A glutamate on one of the target's helices sat at the heart of this site, a charge flanked by hydrophobic side chains. The target was a MarR family transcriptional regulator from Eubacteriales, possibly just one domain of it, and the binder was a nanobody. Nothing was measured at the bench: every structure and outcome here was computed.

The target sequence: MKNIGKMIHVIDVKLKRKIDRLADEYNLTLIQFIAMEHIFIASKKGDVFQRDLEAALDVRRSTISNVLGILENKGYIRRESVVCDARLKKLVLTSAGESTFIEFEQRLAQDEAQDFQVFTDDEMETLLRLLKRLSETIK

The starting nanobody, numbered straight along its chain: QVQLQESGGGLVQAGGSLRLSCAASGSDVSTAIAGWYRQAPGKQREFVAISLVYGDYYAGSVKGRFTISRDNAKNTVYLQMNSLEPEDTAVYYCNVNRGSDQYWGQGTQVTVSA

That glutamate was the target's Glu105. From here on, the substitutions belong to the nanobody and the residues they contact to the target. Each mutant was compared with the working design, the best one so far.

## Position 54

We begin in CDR2 with Tyr54 to Ile. The tyrosine rested against Ile19. Modeling suggested that the binder lost a great deal of affinity. Isoleucine touched Glu37 and Leu108 instead, probably too short to reach Ile19 as the ring had.

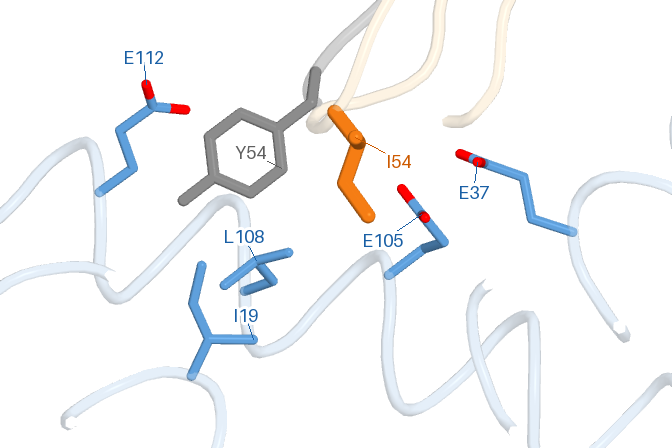
Tyr54 to Ile, with the old side chain gray, the new one orange, and target residues including Ile19, Glu37 and Leu108 blue. Dashes in these pictures mark polar contacts in a single prediction; a bond that most other predictions lack is treated as absent in the text.

## Positions 52 and 97

Next came Leu52 to Phe with Asn97 to Ser. Leucine lay against Glu37, Ile41 and Glu105, and asparagine, in CDR3, against Ile102. This mutant was predicted to be a far worse binder. It could not be placed reliably, so no contacts explained the result.

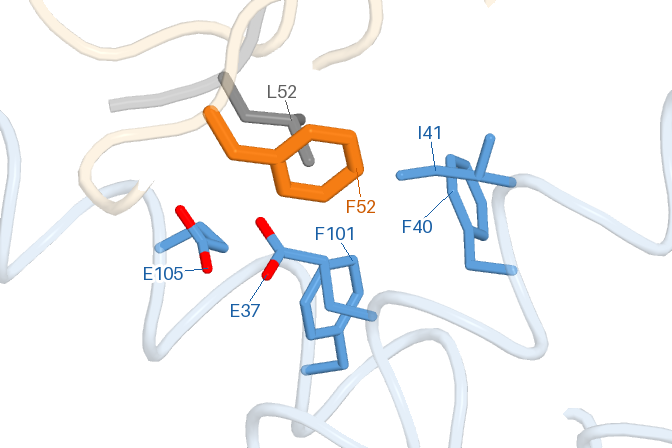
Leu52 to Phe among Glu37, Phe40, Ile41, Phe101 and Glu105.

## Position 98

Arg98 to Gln changed a residue that only grazed Gln106. The computed interaction kept about the same strength. Glutamine was just as peripheral, suggesting that the charge mattered little. Arginine stayed.

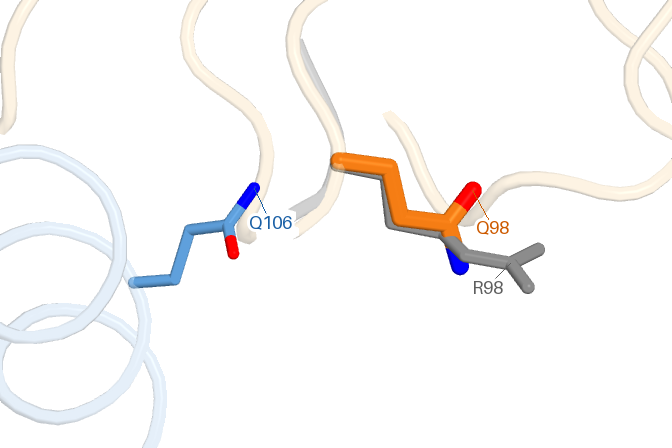
Arg98 to Gln beside Gln106.

## Position 33

In CDR1, Ile33 to Val trimmed a side chain touching Ile102 and Glu105. Here was the takeaway: predicted binding improved. Valine kept both contacts, and the nanobody's Leu52 gained Phe101, so losing one carbon perhaps let the surfaces settle closer. Val33 entered the working design.

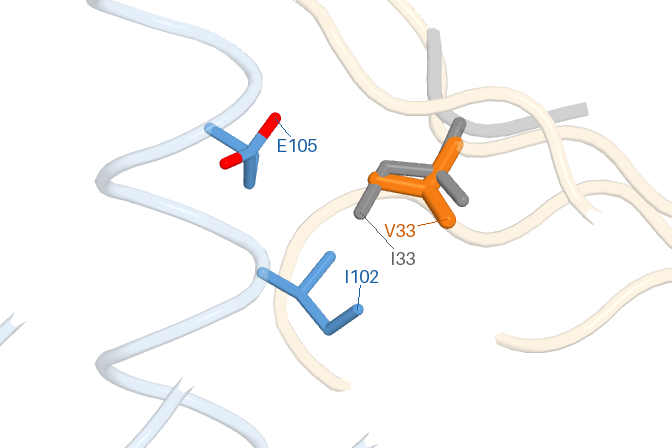
Ile33 to Val beside Ile102 and Glu105.

## Position 53

Then came Val53 to Thr. Valine packed against Glu105, Leu108 and Ala109, and its backbone hydrogen-bonded to Glu105. Modeling suggested that the binder retained its affinity. Threonine kept that bond and Leu108, and added hydrogen bonds to Glu105 and the backbones of Glu105 and Ala109. These may simply have offset the lost packing, and valine stayed.

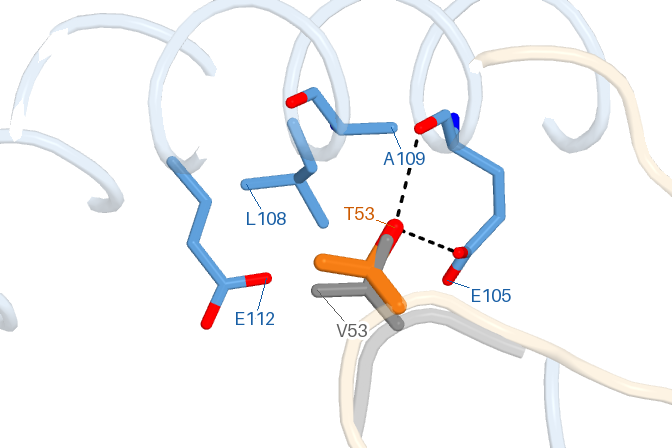
Val53 to Thr with Glu105, Leu108 and Ala109.

## Position 97

Asn97 to Tyr replaced a residue whose only partner was Ile102. The mutant was predicted to be a better binder than the working design. Tyrosine kept Ile102, reached Phe40 and made a backbone hydrogen bond to Gln106. Elsewhere, the nanobody's Ser100 gained Ser99 while its Val33 lost Glu105. The ring probably helped by spanning two hydrophobic residues, and it was carried forward.

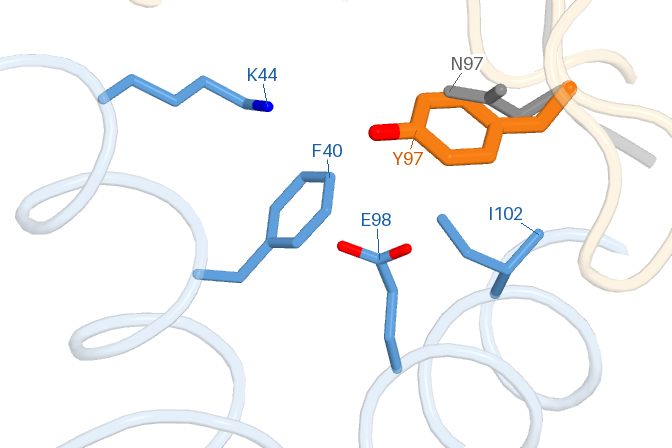
Asn97 to Tyr near Phe40, Lys44, Glu98 and Ile102.

## Positions 97 and 100

Tyr97 to Val came with Ser100 to Glu. Tyrosine contacted Phe40, Ile102 and Gln106, and serine touched Ser99. The modeled interaction lost much of its strength. Valine no longer reached Phe40, glutamate hardly met Ser99, and the nanobody's Phe47 lost Lys45. The missing ring or a new acid near the target's Glu98 could have been responsible.

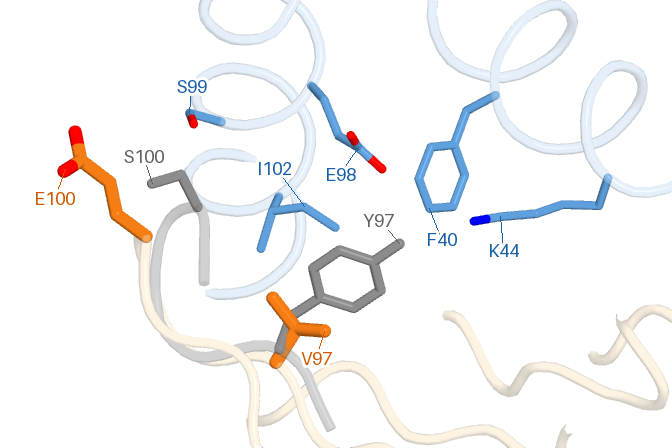
Tyr97 to Val and Ser100 to Glu with Phe40, Glu98, Ser99 and Ile102.

## Positions 55 and 99

Gly55 to Arg was paired with Gly99 to Val. The first glycine had no lasting contact, and the second brushed Ile102 and Gln106. The takeaway: predicted binding held steady. Valine remained marginal, while arginine formed a salt bridge with Glu37, which the nanobody's Tyr57 also engaged. Its Leu52 lost Ile41 and its Ser100 lost Ser99, so gains and losses may have canceled. Neither substitution was kept.

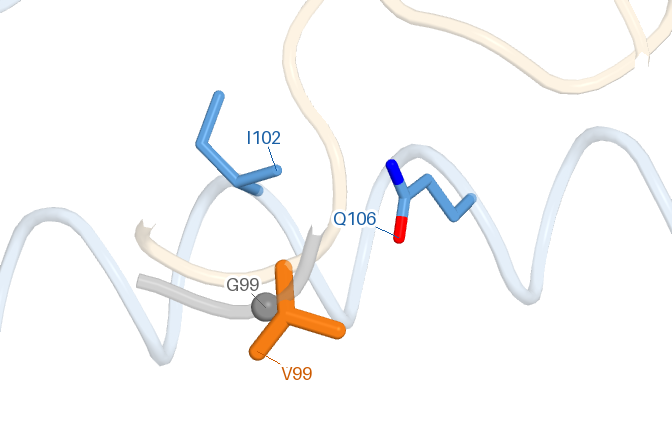
Gly99 to Val beside Ile102 and Gln106.

## Positions 53 and 97

Now take Val53 to Lys with Tyr97 to Leu. Valine sat against Glu105, Leu108 and Ala109, and tyrosine contacted Phe40, Ile102 and Gln106. Modeling suggested a large loss of affinity. No trustworthy arrangement emerged, leaving crowding by lysine or loss of the ring as guesses.

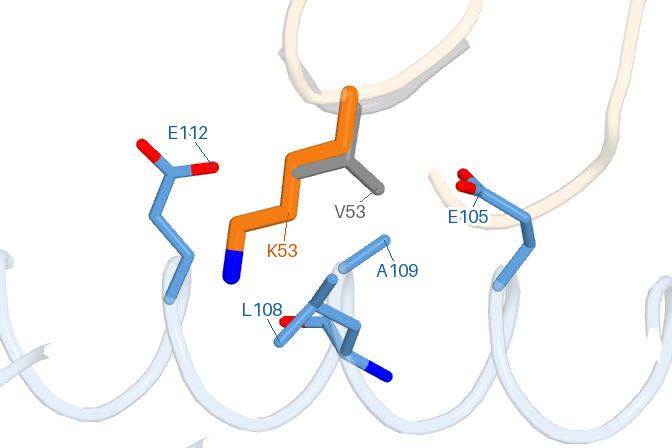
Val53 to Lys, laid onto the earlier design's pose, near Glu105, Leu108, Ala109 and Glu112.

## Positions 52 and 53

Leu52 to Thr and Val53 to Glu changed two neighbors. Both touched Glu105, with leucine also on Glu37, Ile41 and Phe101, and valine on Leu108 and Ala109. This mutant was expected to be a far worse binder. Its placement was again uncertain, though reduced hydrophobic packing and an acid facing Glu105 were both plausible costs.

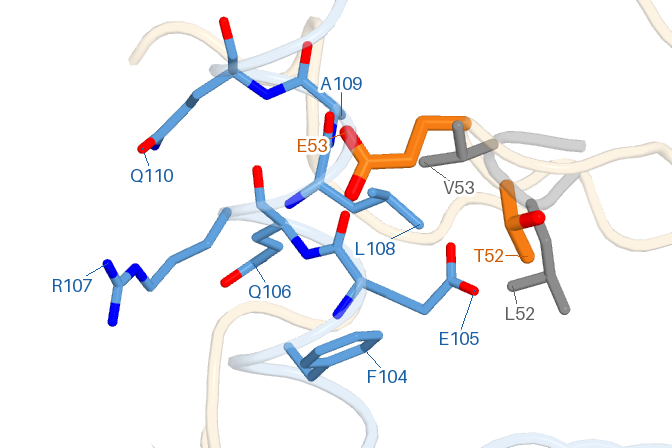
Leu52 to Thr and Val53 to Glu, laid onto the earlier design's pose, near Glu105, Leu108 and Ala109.

## Positions 34 and 55

Ala34 to Met accompanied Gly55 to Arg. Neither original residue held a steady contact. The computed interaction gained strength, and both joined the working design. Arginine again paired with Glu37, the nanobody's Tyr57 hydrogen-bonded and packed there, and its Val33 regained Glu105. Meanwhile its Leu52 lost Ile41, Val53 its packing on Glu105, and Tyr97 its bond to Gln106. Methionine stayed off the target, so any effect was presumably indirect. Since arginine had brought no gain alongside Val99, neither substitution could take sole credit.

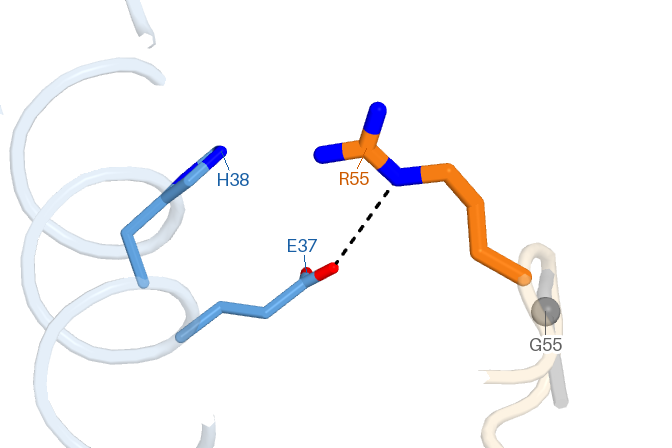
Gly55 to Arg beside Glu37 and His38.

## Position 57

Tyr57 to Val replaced a ring that lay on Glu37 and Ile41 and hydrogen-bonded to Glu37. The takeaway: predicted binding deteriorated. Valine kept only Ile41, which the nanobody's Leu52 also regained. The ring and hydroxyl were probably missed at Glu37.

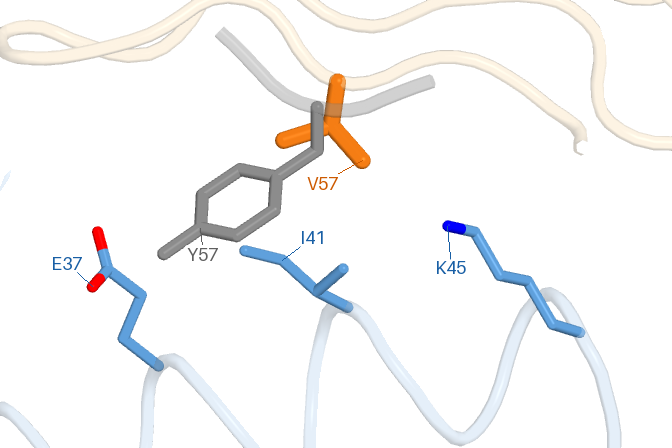
Tyr57 to Val with Glu37, Ile41 and Lys45.

## Positions 32 and 57

Ala32 to Tyr came with Tyr57 to Arg. Alanine skimmed Gln106, while tyrosine held Glu37 and Ile41. Modeling suggested that affinity fell sharply. Yet Tyr32 packed against Gln106, Arg57 kept Ile41 and formed a salt bridge with Glu37, and the nanobody's Arg55 gained packing on Glu37. Its Ser100, however, lost Glu98 and Ser99. Added bulk may have displaced CDR3, or arginine may have replaced the ring poorly.

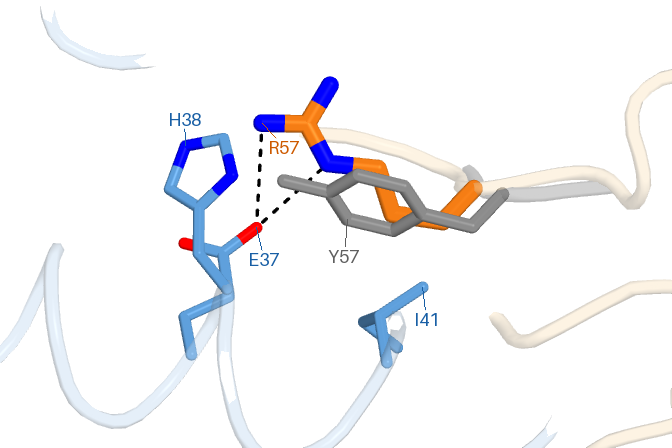
Tyr57 to Arg with Glu37, His38 and Ile41.

## Position 52

Leu52 to Ile moved the branch point of a side chain touching Glu37, Phe101 and Glu105. The mutant was predicted to be a worse binder. Isoleucine traded Glu37 for Phe40 and Ile41, while the nanobody's Val33 lost Glu105 and its Val53 lost the backbone bond there. Leucine's shape apparently suited its neighbors better.

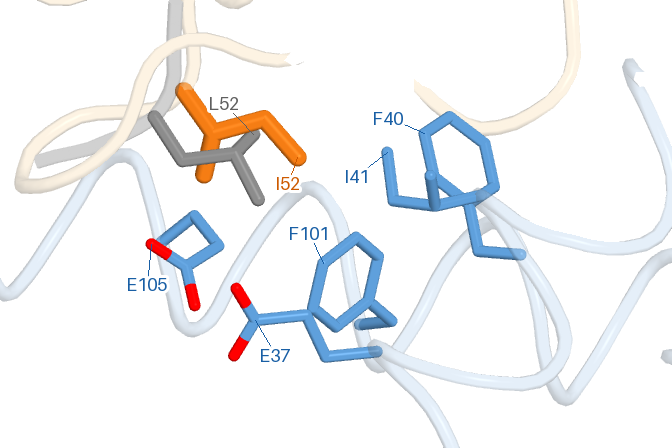
Leu52 to Ile among Glu37, Phe40, Ile41, Phe101 and Glu105.

## Positions 52 and 54

Leu52 to Ile also appeared with Tyr54 to Trp. Leucine touched Glu37, Phe101 and Glu105, and tyrosine now touched Ile19 and Leu108. The modeled interaction lost strength. Tryptophan kept Ile19 and exchanged Leu108 for packing and a hydrogen bond with Glu112. Isoleucine lacked Phe101, and the nanobody's Ile50 gained Lys44 while its Val33 again lost Glu105. Isoleucine alone had also fared worse, so tryptophan was not necessarily at fault.

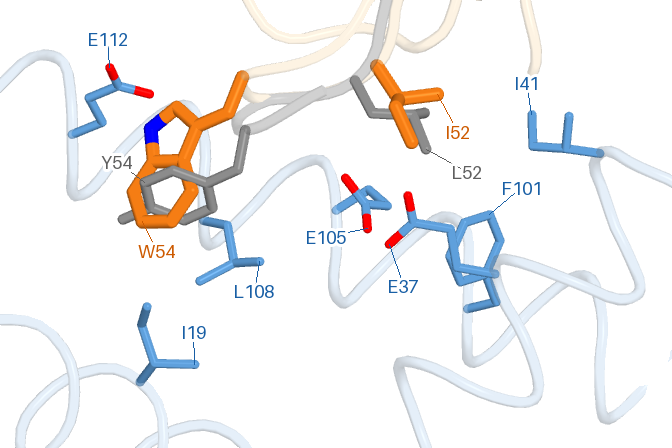
Leu52 to Ile and Tyr54 to Trp with Ile19, Phe101, Glu105, Leu108 and Glu112.

## What the predictions favored

The best design carried Ile33 to Val, Ala34 to Met, Gly55 to Arg and Asn97 to Tyr. It was predicted to bind far better than the start, with a confidently modeled interface.

Its sequence: QVQLQESGGGLVQAGGSLRLSCAASGSDVSTAVMGWYRQAPGKQREFVAISLVYRDYYAGSVKGRFTISRDNAKNTVYLQMNSLEPEDTAVYYCNVYRGSDQYWGQGTQVTVSA

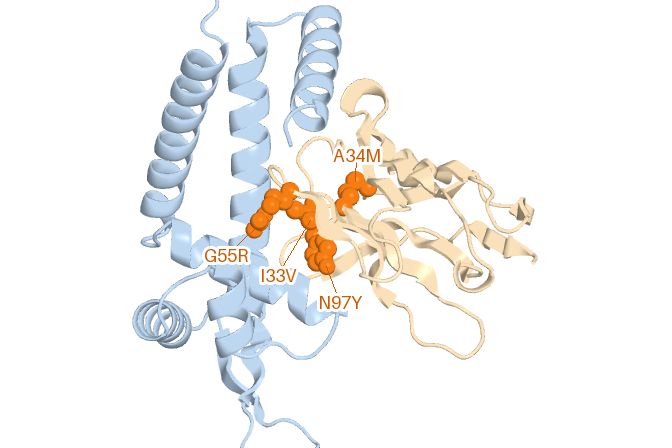
The final complex, with the target pale blue, the binder pale orange and the changed side chains as orange spheres.

So what did this target want? Around its Glu105, the predictions favored compact side chains: valine at nanobody position 33, leucine at 52, and valine or threonine at 53, with its backbone bonded to the glutamate. They favored tyrosines at 54 to reach Ile19, at 57 to meet Glu37 and Ile41, and at 97 to span Phe40 and Ile102, finally also hydrogen-bonding to Lys44. Arg55 facing Glu37 was favored in company with Met34. The nanobody's Tyr37, Phe47 and Tyr58 held Lys44 and Lys45 but went untested.

The predictions argued against shrinking the tyrosines at 54 and 57, and against reshaping Leu52. On the weaker evidence of paired substitutions, they also disfavored shrinking Tyr97, charge at 53, an acid at 100 and bulk at 32.